The target was the bacterial RQC P-site tRNA stabilizing factor.

Target sequence: MRLDKFLQLTGLIKRRTLAKELCDAGRVKVNGKVAKPATEIRVGDLIEGEVGWERWEVRVLQIPKGSVPSNRRSEFVEVIRQERISLWEEI

Starting antibody Fv, with the heavy chain (HC) and light chain (LC) each numbered sequentially: VH: QVQLVESGGGVVQPGRSLRLSCASSGFTFNNGIMHWVRQPPGKGLEWVAFITYDGGNAYYSDSVKGRFTISRDNSKNTVYLQMNSLRAEDTALYYCARETGGFFYSTGFKYWGQGTLVTVSS VL: EIVLTQSPSSLSASVQDRVTITCRASQVIFDFLAWFQQKPGKAPKLLIYAAYDLQSGVPSRFRGSGSGTDFTLTISSLQPEDFATYYCQQNYSPHITFGGGTKVDIK

Co-folded model of the target and the binder:
């Protein structure tokens, strides 16, 4: 499944067009490498995002067949890390 | 139903300190981000600070950095703004606001209090 | 710091007019833009988040559009209750900023 579609279906990124823009801006990595919107996503992949002021990392548990309700998202991704950008030295 | 109630505003002289509180209720599940936003009389909105749901990170506008401290006590559902070295330009109505969201999305500053007035005058 | 420039700063309009307010960001903020309505003596009210999404309970005559740096709030048929000040706000950066506001007055 394409990365941009996976991000949208799982709700990690709200819109597919936003997912494409963020990928093209270098804000999304798959297995440590900056990913393109068309990057193929497989079970076990690590996806990292820096979107706005959040930094997150998830593991792919399964590939969705359609849109994933928010209460079932944990069946498809495991949250490894989620953090805000640290501030004491940053503005 | 979600309620936010600010308190602790008043009239103070420049250079003094003041502590604002924002008590919240009606949250079934609270992972929201809490903000302070101020509005000088007759002027626009100015963001002041936010604190993350766990209190682990705080951000400040340049106009208040080093003078104001935001903090959070989740056992009391309360956010505080410690305001030190107050200046005339800090005179404003201070709102607290709750930013809601999904897992990785903001759904905006959905809930606001009525504000507490801070007047800094000599 | 991401500067948001609202245009116009004020306008006068009649009931049932189409009103358009613009917000321009000093850098790309994707769709990380919200619109607020504020009436005198009241807290701001969220109208639109994520540039396009109508907050629950907000009338469908309000519409957000744009992306990247240029955003628009449109009121398709102005109602008496819509006379207020409107603010855009970005949350792309941890340094949250608001636009300067657009006051919509009755003509």
């Amino acid at each position: 499944m394409r990365l941009d579609k996976f991000l949208q279906l799982t709700g990690l990124i709200k819109r597919r067009t936003l997912a494409k823009e963020l990928c093209d801006a270098g804000r999304v990595k798959v297995n440590g490498k900056v990913a393109k919107p068309a990057t193929e996503i497989r079970v076990g992949d690590l996806i990292e995002g820096e979107v706005g002021w959040e930094r997150w990392e998830v593991r792919v548990l399964q590939i969705p067949k359609g849109s994933v309700p928010s209460n079932r998202r944990s069946e498809f991704v495991e949250v490894i890390r989620q953090e805000r950008i640290s501030l004491w030295e940053e503005i | 139903q979600v309620q936010l109630v600010e308190s602790g505003g008043g009239v103070v002289q420049p250079g003094r300190s003041l502590r604002l509180s924002c008590a919240s209720s009606g949250f079934t599940f609270n992972n929201g981000i809490m903000h302070w936003v101020r509005q000088p009389p007759g002027k626009g909105l100015e963001w002041v600070a936010f604190i993350t749901y766990d209190g682990g990170n705080a951000y400040y506008s340049d106009s208040v950095k080093g003078r104001f401290t935001i903090s959070r006590d989740n056992s009391k559902n309360t956010v505080y703004l410690q305001m030190n070295s107050l200046r005339a330009e800090d005179t404003a109505l201070y709102y607290c606001a709750r930013e809601t969201g999904g897992f990785f999305y903001s759904t905006g500053f959905k809930y606001w209090g009525q504000g507490t007035l801070v007047t800094v005058s000599s | 710091e991401i500067v948001l420039t609202q245009s116009p700063s004020s306008l006068s309009a009649s009931v049932q007019d189409r009103v358009t307010i613009t917000c321009r960001a000093s850098q790309v903020i994707f769709d990380f833009l919200a619109w607020f309505q504020q009436k005198p003596g009241k807290a701001p009210k969220l109208l639109i988040y994520a540039a396009y999404d109508l907050q629950s309970g907000v009338p469908s005559r309000f519409r957000g559009s744009g992306s990247g740096t240029d955003f628009t709030l449109t009121i398709s048929s102005l109602q008496p209750e819509d006379f207020a000040t409107y603010y855009c706000q970005q949350n792309y950066s941890p340094h949250i900023t608001f636009g300067g506001g657009t006051k919509v007055d009755i003509k």

All structures and binding effects described here were inferred by computation, not observed in experiments.

The first mutant changed H to R at LC position 95, in CDR-L3, and ranked lower than the starting design, which remained the incumbent. The histidine had made no steady contact with the target, and the arginine mutant could not be placed reliably, so the contacts did not explain the loss.

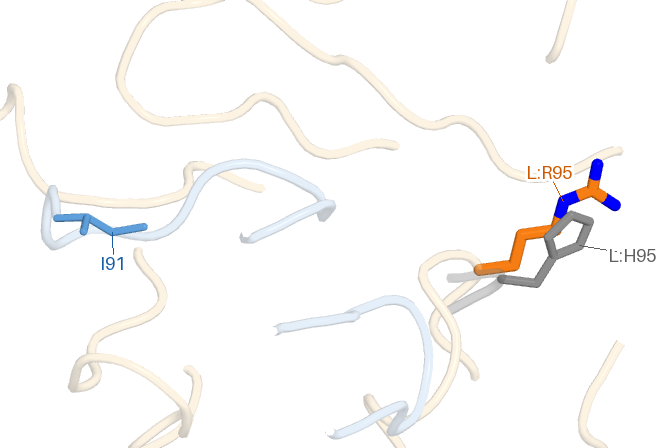
H to R at LC position 95 is shown with target I91, with the old side chain in gray, the new one in orange and the target in blue. The close-ups each come from a single predicted structure, whose polar contacts are dashed; the description keeps to bonds found in a majority of the models.

Changing N to D at HC position 57, in CDR-H2, left the ranking about the same and was not kept. The asparagine had only grazed target R84. An aspartate could in principle pair with that arginine, but it found no lasting partner. The pose shifted, and HC K65 lost its contact with target I91.

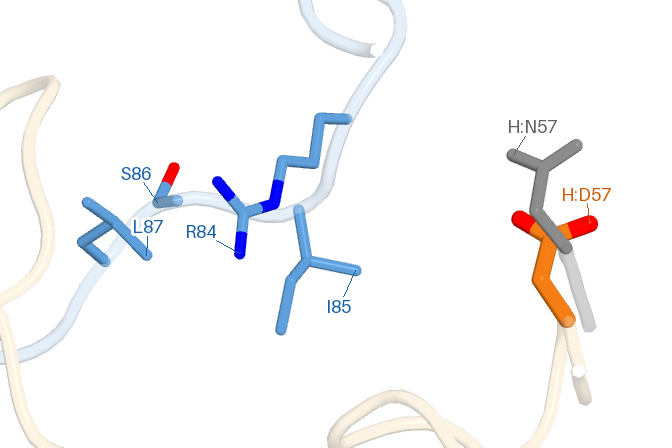
N to D at HC position 57 is shown with target R84, I85, S86 and L87.

F to I at HC position 103, in CDR-H3, was predicted to impair binding and was dropped. The phenylalanine had rested against target L12, R73 and V79, whereas the mutant had no dependable pose. Isoleucine is also hydrophobic, but it is shorter and branches near the backbone, so it may have fitted this patch poorly.

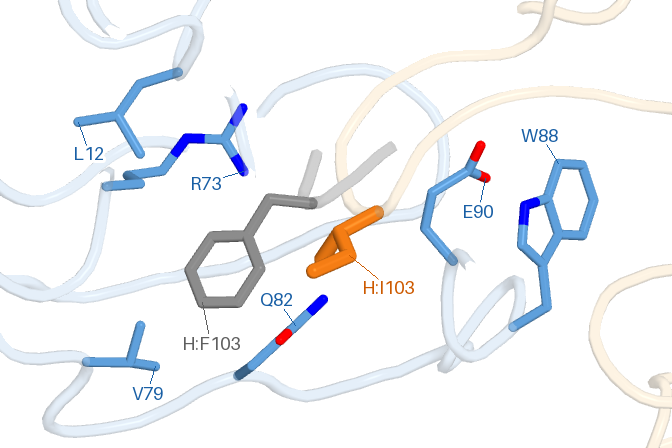
F to I at HC position 103 is shown with target residues including L12, R73, V79 and Q82.

A mutant combining N to D at HC position 57 with Y to V at HC position 105 ranked lower, and the incumbent stood. HC N57 had brushed target R84, and HC Y105, in CDR-H3, had lain against target K14. The new contacts could not be modelled with confidence. Since the aspartate alone had been roughly neutral, suspicion fell on the valine, which offers a lysine's long side chain less surface than a ring does.

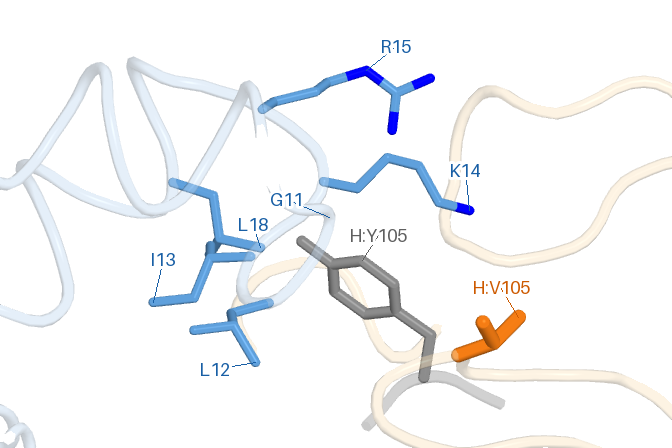
Y to V at HC position 105 is shown with target G11 through R15 and L18.

With S to L at HC position 106, in CDR-H3, predicted binding was essentially unchanged, so the serine stayed. It had had no steady partner, while the leucine reached target W53. Elsewhere, HC Y53 met target R84, HC K65 left target I91, and HC F103 and F104 exchanged their contacts with target R73 and Q82. Adding a hydrophobic contact thus brought no clear net benefit.

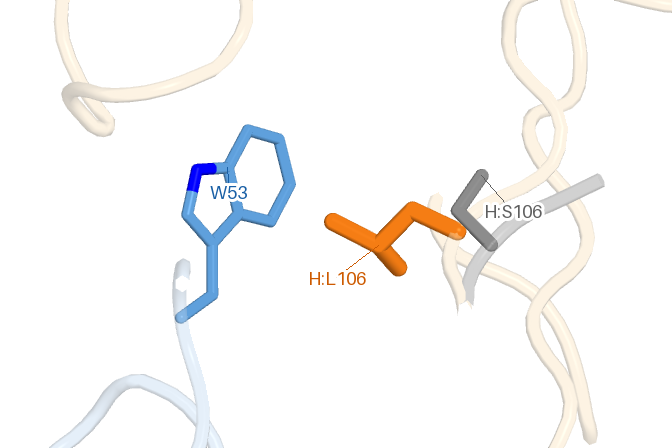
S to L at HC position 106 is shown with target W53.

The next mutant paired G to Y at HC position 101 with Y to W at LC position 92. It ranked higher and became the incumbent. In CDR-H3, the glycine had made no steady contact, whereas the tyrosine leaned against target R84. In CDR-L3, LC Y92 had hydrogen-bonded to target R27 and touched G52. The tryptophan gave up that bond but covered target L22, R27, V51 and G52. HC F104 also gained target V79, while HC K65 lost target I91. Broader aromatic packing plausibly accounted for the gain, though neither change could be credited separately.

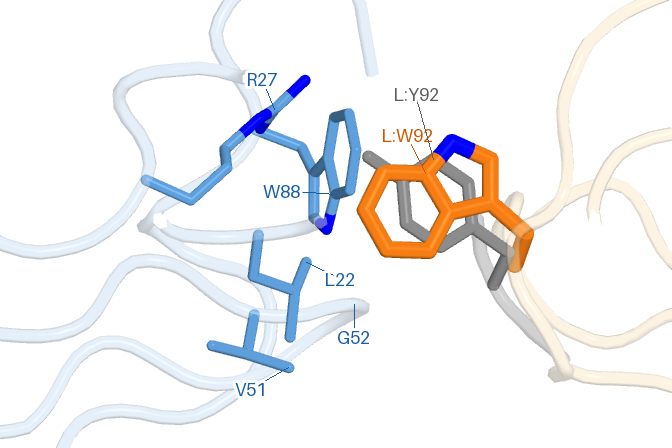
Y to W at LC position 92 is shown with target L22, R27, V51, G52 and W88.

On this background, F to L at HC position 103 ranked about level with the incumbent and was not adopted. The leucine kept the contact with target R73, lost L12 and V79, and formed a backbone hydrogen bond with target Q82. A ring therefore seemed dispensable here. Leucine's shape may have suited the site better than isoleucine's, although the two were tried in different backgrounds.

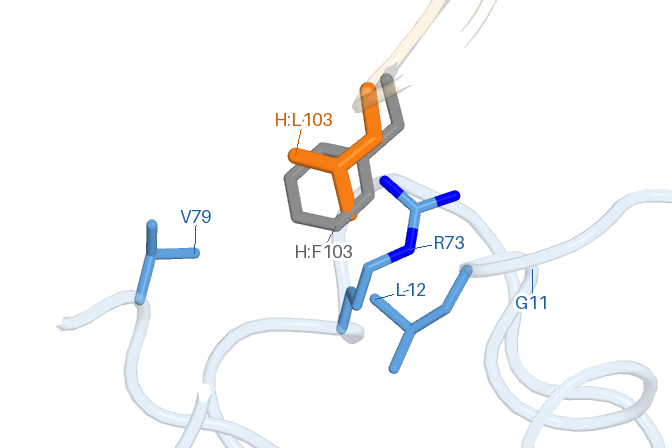
F to L at HC position 103 is shown with target G11, L12, R73 and V79.

Together, Y to E at HC position 101 and W to M at LC position 92 were predicted to impair binding severely, and both were discarded. The glutamate replaced the tyrosine's packing against target R84 with a salt bridge, but it also sat near the like charge of target E54. The methionine only skimmed target R27, G52 and W53, losing the tryptophan's hold on L22 and V51. HC F103 gained a backbone hydrogen bond to target Q82. Repulsion, lost packing or both probably outweighed the new polar contacts.

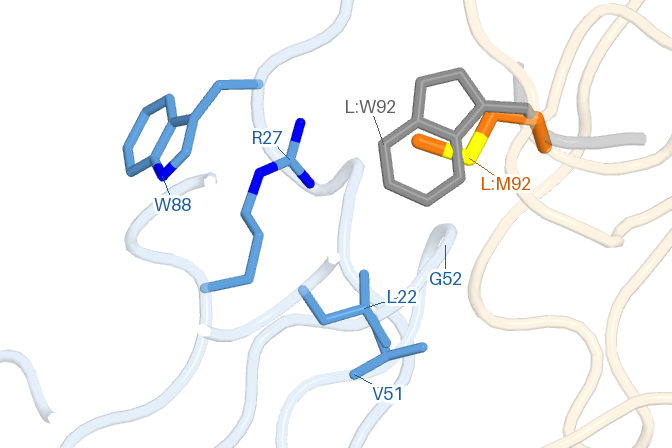
W to M at LC position 92 is shown with target L22, R27, V51, G52 and W88.

Y to G at HC position 105 ranked lower, so the tyrosine remained. Its contact with target K14 disappeared, and the glycine made only a glancing approach to target E54, although HC Y101 picked up target W53. As with the earlier valine, the result suggested that a large side chain beside that lysine was useful. Glycine may also have loosened the loop.

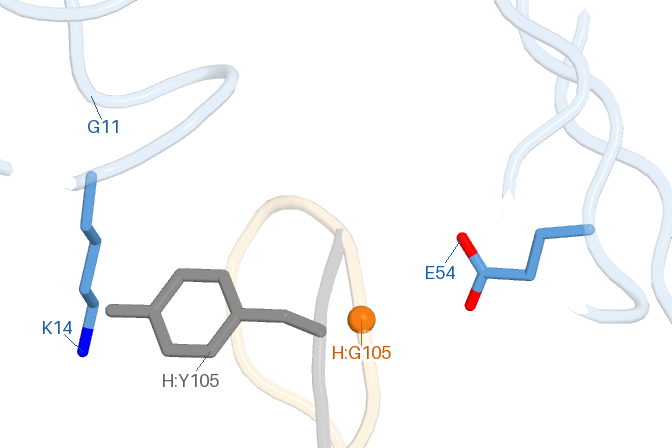
Y to G at HC position 105 is shown with target G11, K14 and E54.

A mutant carrying F to Q at LC position 32 and D to M at LC position 53 ranked far lower than the incumbent. LC F32, in CDR-L1, had pressed against target V51 and G52, while LC D53, in CDR-L2, had formed salt bridges with target K14 and R15. No trustworthy pose emerged for the mutant. It put a polar group at a nonpolar patch and removed the charge facing a basic one, and either mismatch could have been costly.

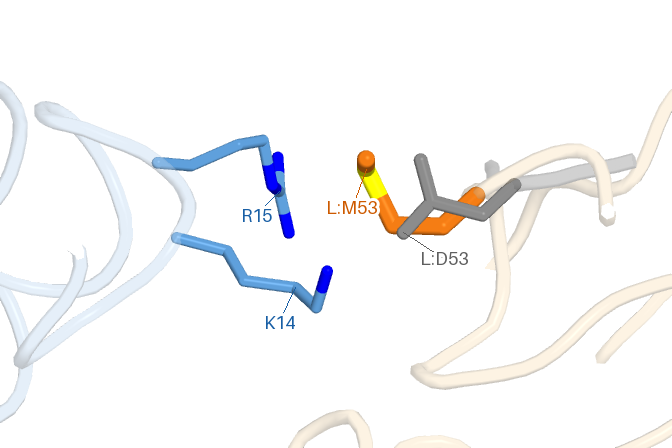
D to M at LC position 53 is shown with target K14 and R15.

When E to I at HC position 99 accompanied F to L at LC position 30, predicted binding fell sharply, and neither change was kept. HC E99, in CDR-H3, had scarcely reached target W53, but LC F30, in CDR-L1, had lain along a target helix at L18, E21, L22 and A25. The mutant's placement was uncertain. Leucine may have covered the helix less well, or the glutamate may have been supporting its own loop.

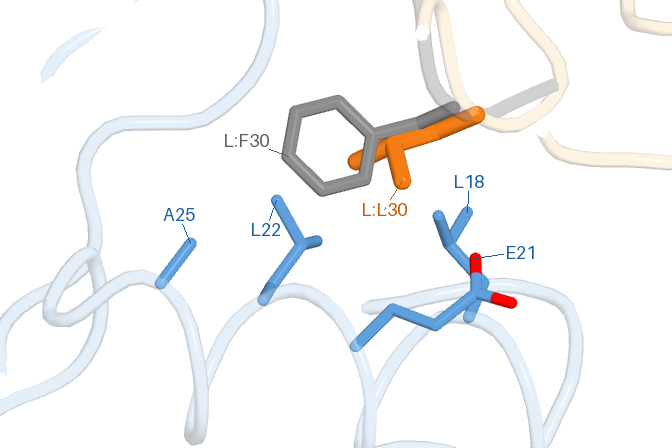
F to L at LC position 30 is shown with target L18, E21, L22 and A25.

The framework change Y to I at LC position 49 was predicted to impair binding and was set aside. Both residues made only marginal contact with target K14, so the contacts left this result unexplained.

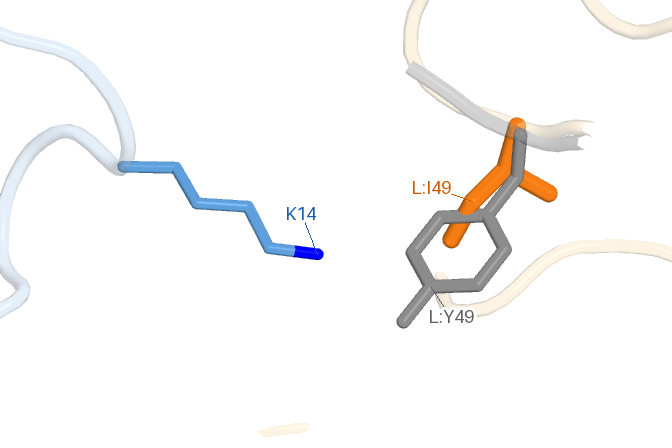
Y to I at LC position 49 is shown with target K14.

Changing F to S at LC position 30 along with F to Y at LC position 32 gave a mutant that ranked far lower, leaving the incumbent in place. The phenylalanines had covered the target helix around L22 and the target V51 and G52 patch, and no reliable pose showed what their replacements did. Serine removed most of a hydrophobic side chain, while tyrosine added a hydroxyl that might have been hard to bury. Every mutant altering either ring fared much worse, but each carried a second change, so the individual costs remained unknown.

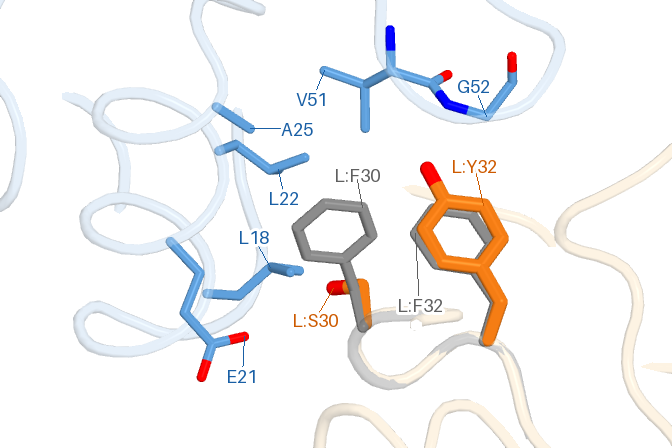
F to S at LC position 30 and F to Y at LC position 32 are laid onto the earlier design's pose, with target L18, E21, L22, A25, V51 and G52.

P to F at LC position 94, in CDR-L3, made little difference to the ranking, and the proline was retained. Both residues sat against target W53, and in the mutant LC W92 lost target L22. The larger ring apparently offered no net advantage.

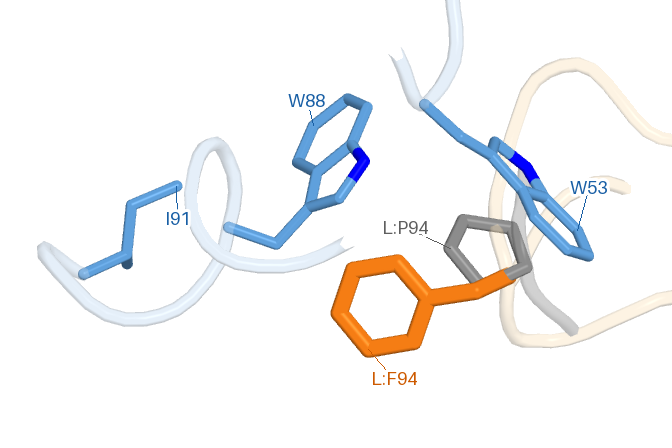
P to F at LC position 94 is shown with target W53, W88 and I91.

I to Y at LC position 96, also in CDR-L3, was predicted to improve binding, and this mutant became the incumbent. The isoleucine had hardly reached target W53, whereas the tyrosine settled against it. The longer, aromatic side chain probably filled out the pocket that both chains formed around this tryptophan.

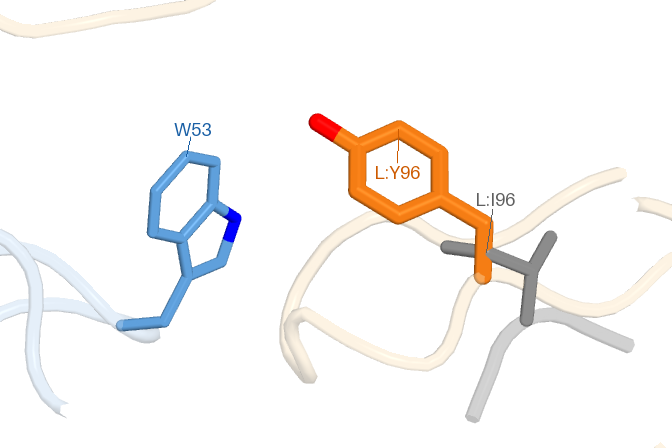
I to Y at LC position 96 is shown with target W53.

That mutant was the best design overall, carrying G to Y at HC position 101, Y to W at LC position 92 and I to Y at LC position 96. It ranked far higher than the start, and its interface was predicted with moderate confidence.

Final sequence: VH: QVQLVESGGGVVQPGRSLRLSCASSGFTFNNGIMHWVRQPPGKGLEWVAFITYDGGNAYYSDSVKGRFTISRDNSKNTVYLQMNSLRAEDTALYYCARETYGFFYSTGFKYWGQGTLVTVSS VL: EIVLTQSPSSLSASVQDRVTITCRASQVIFDFLAWFQQKPGKAPKLLIYAAYDLQSGVPSRFRGSGSGTDFTLTISSLQPEDFATYYCQQNWSPHYTFGGGTKVDIK

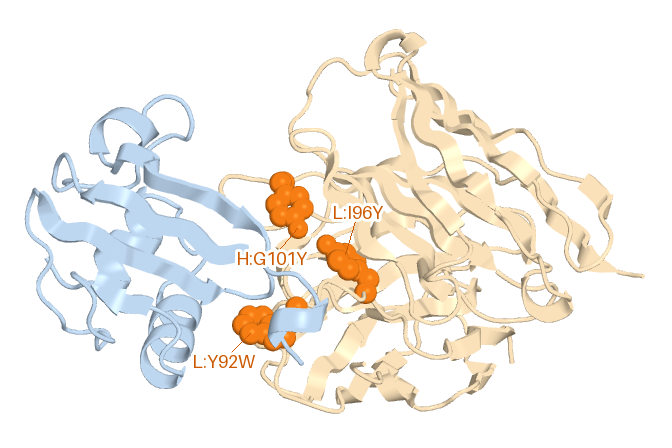
The whole final complex is shown with the target in pale blue, the binder in pale orange and the side chains that differ from the start as orange spheres.

Overall, the predictions favored broad, largely aromatic packing. Target W53 was enclosed by HC I33 and F50 and LC P94 and Y96, with that tyrosine the only gain traced to a single change. The target helix and the V51 and G52 patch suited large rings at LC positions 30, 32 and 92. The surface around target L12 and V79 took bulky hydrophobic residues at HC positions 103 and 104, with leucine tolerated at 103. Target K14 and R15 were matched by an acid at LC position 53, with a tyrosine at HC position 105 alongside the lysine. Tyrosine at HC position 101 was a less certain preference, since it arrived with another change and had no steady target contact in the final model.

The predictions argued against shrinking the LC rings or making them polar, removing the acid facing the basic patch, and placing a negative charge near target E54, though all of this evidence came from paired changes. They also disfavored isoleucine at HC position 103 or LC position 49, small residues at HC position 105, and arginine at LC position 95.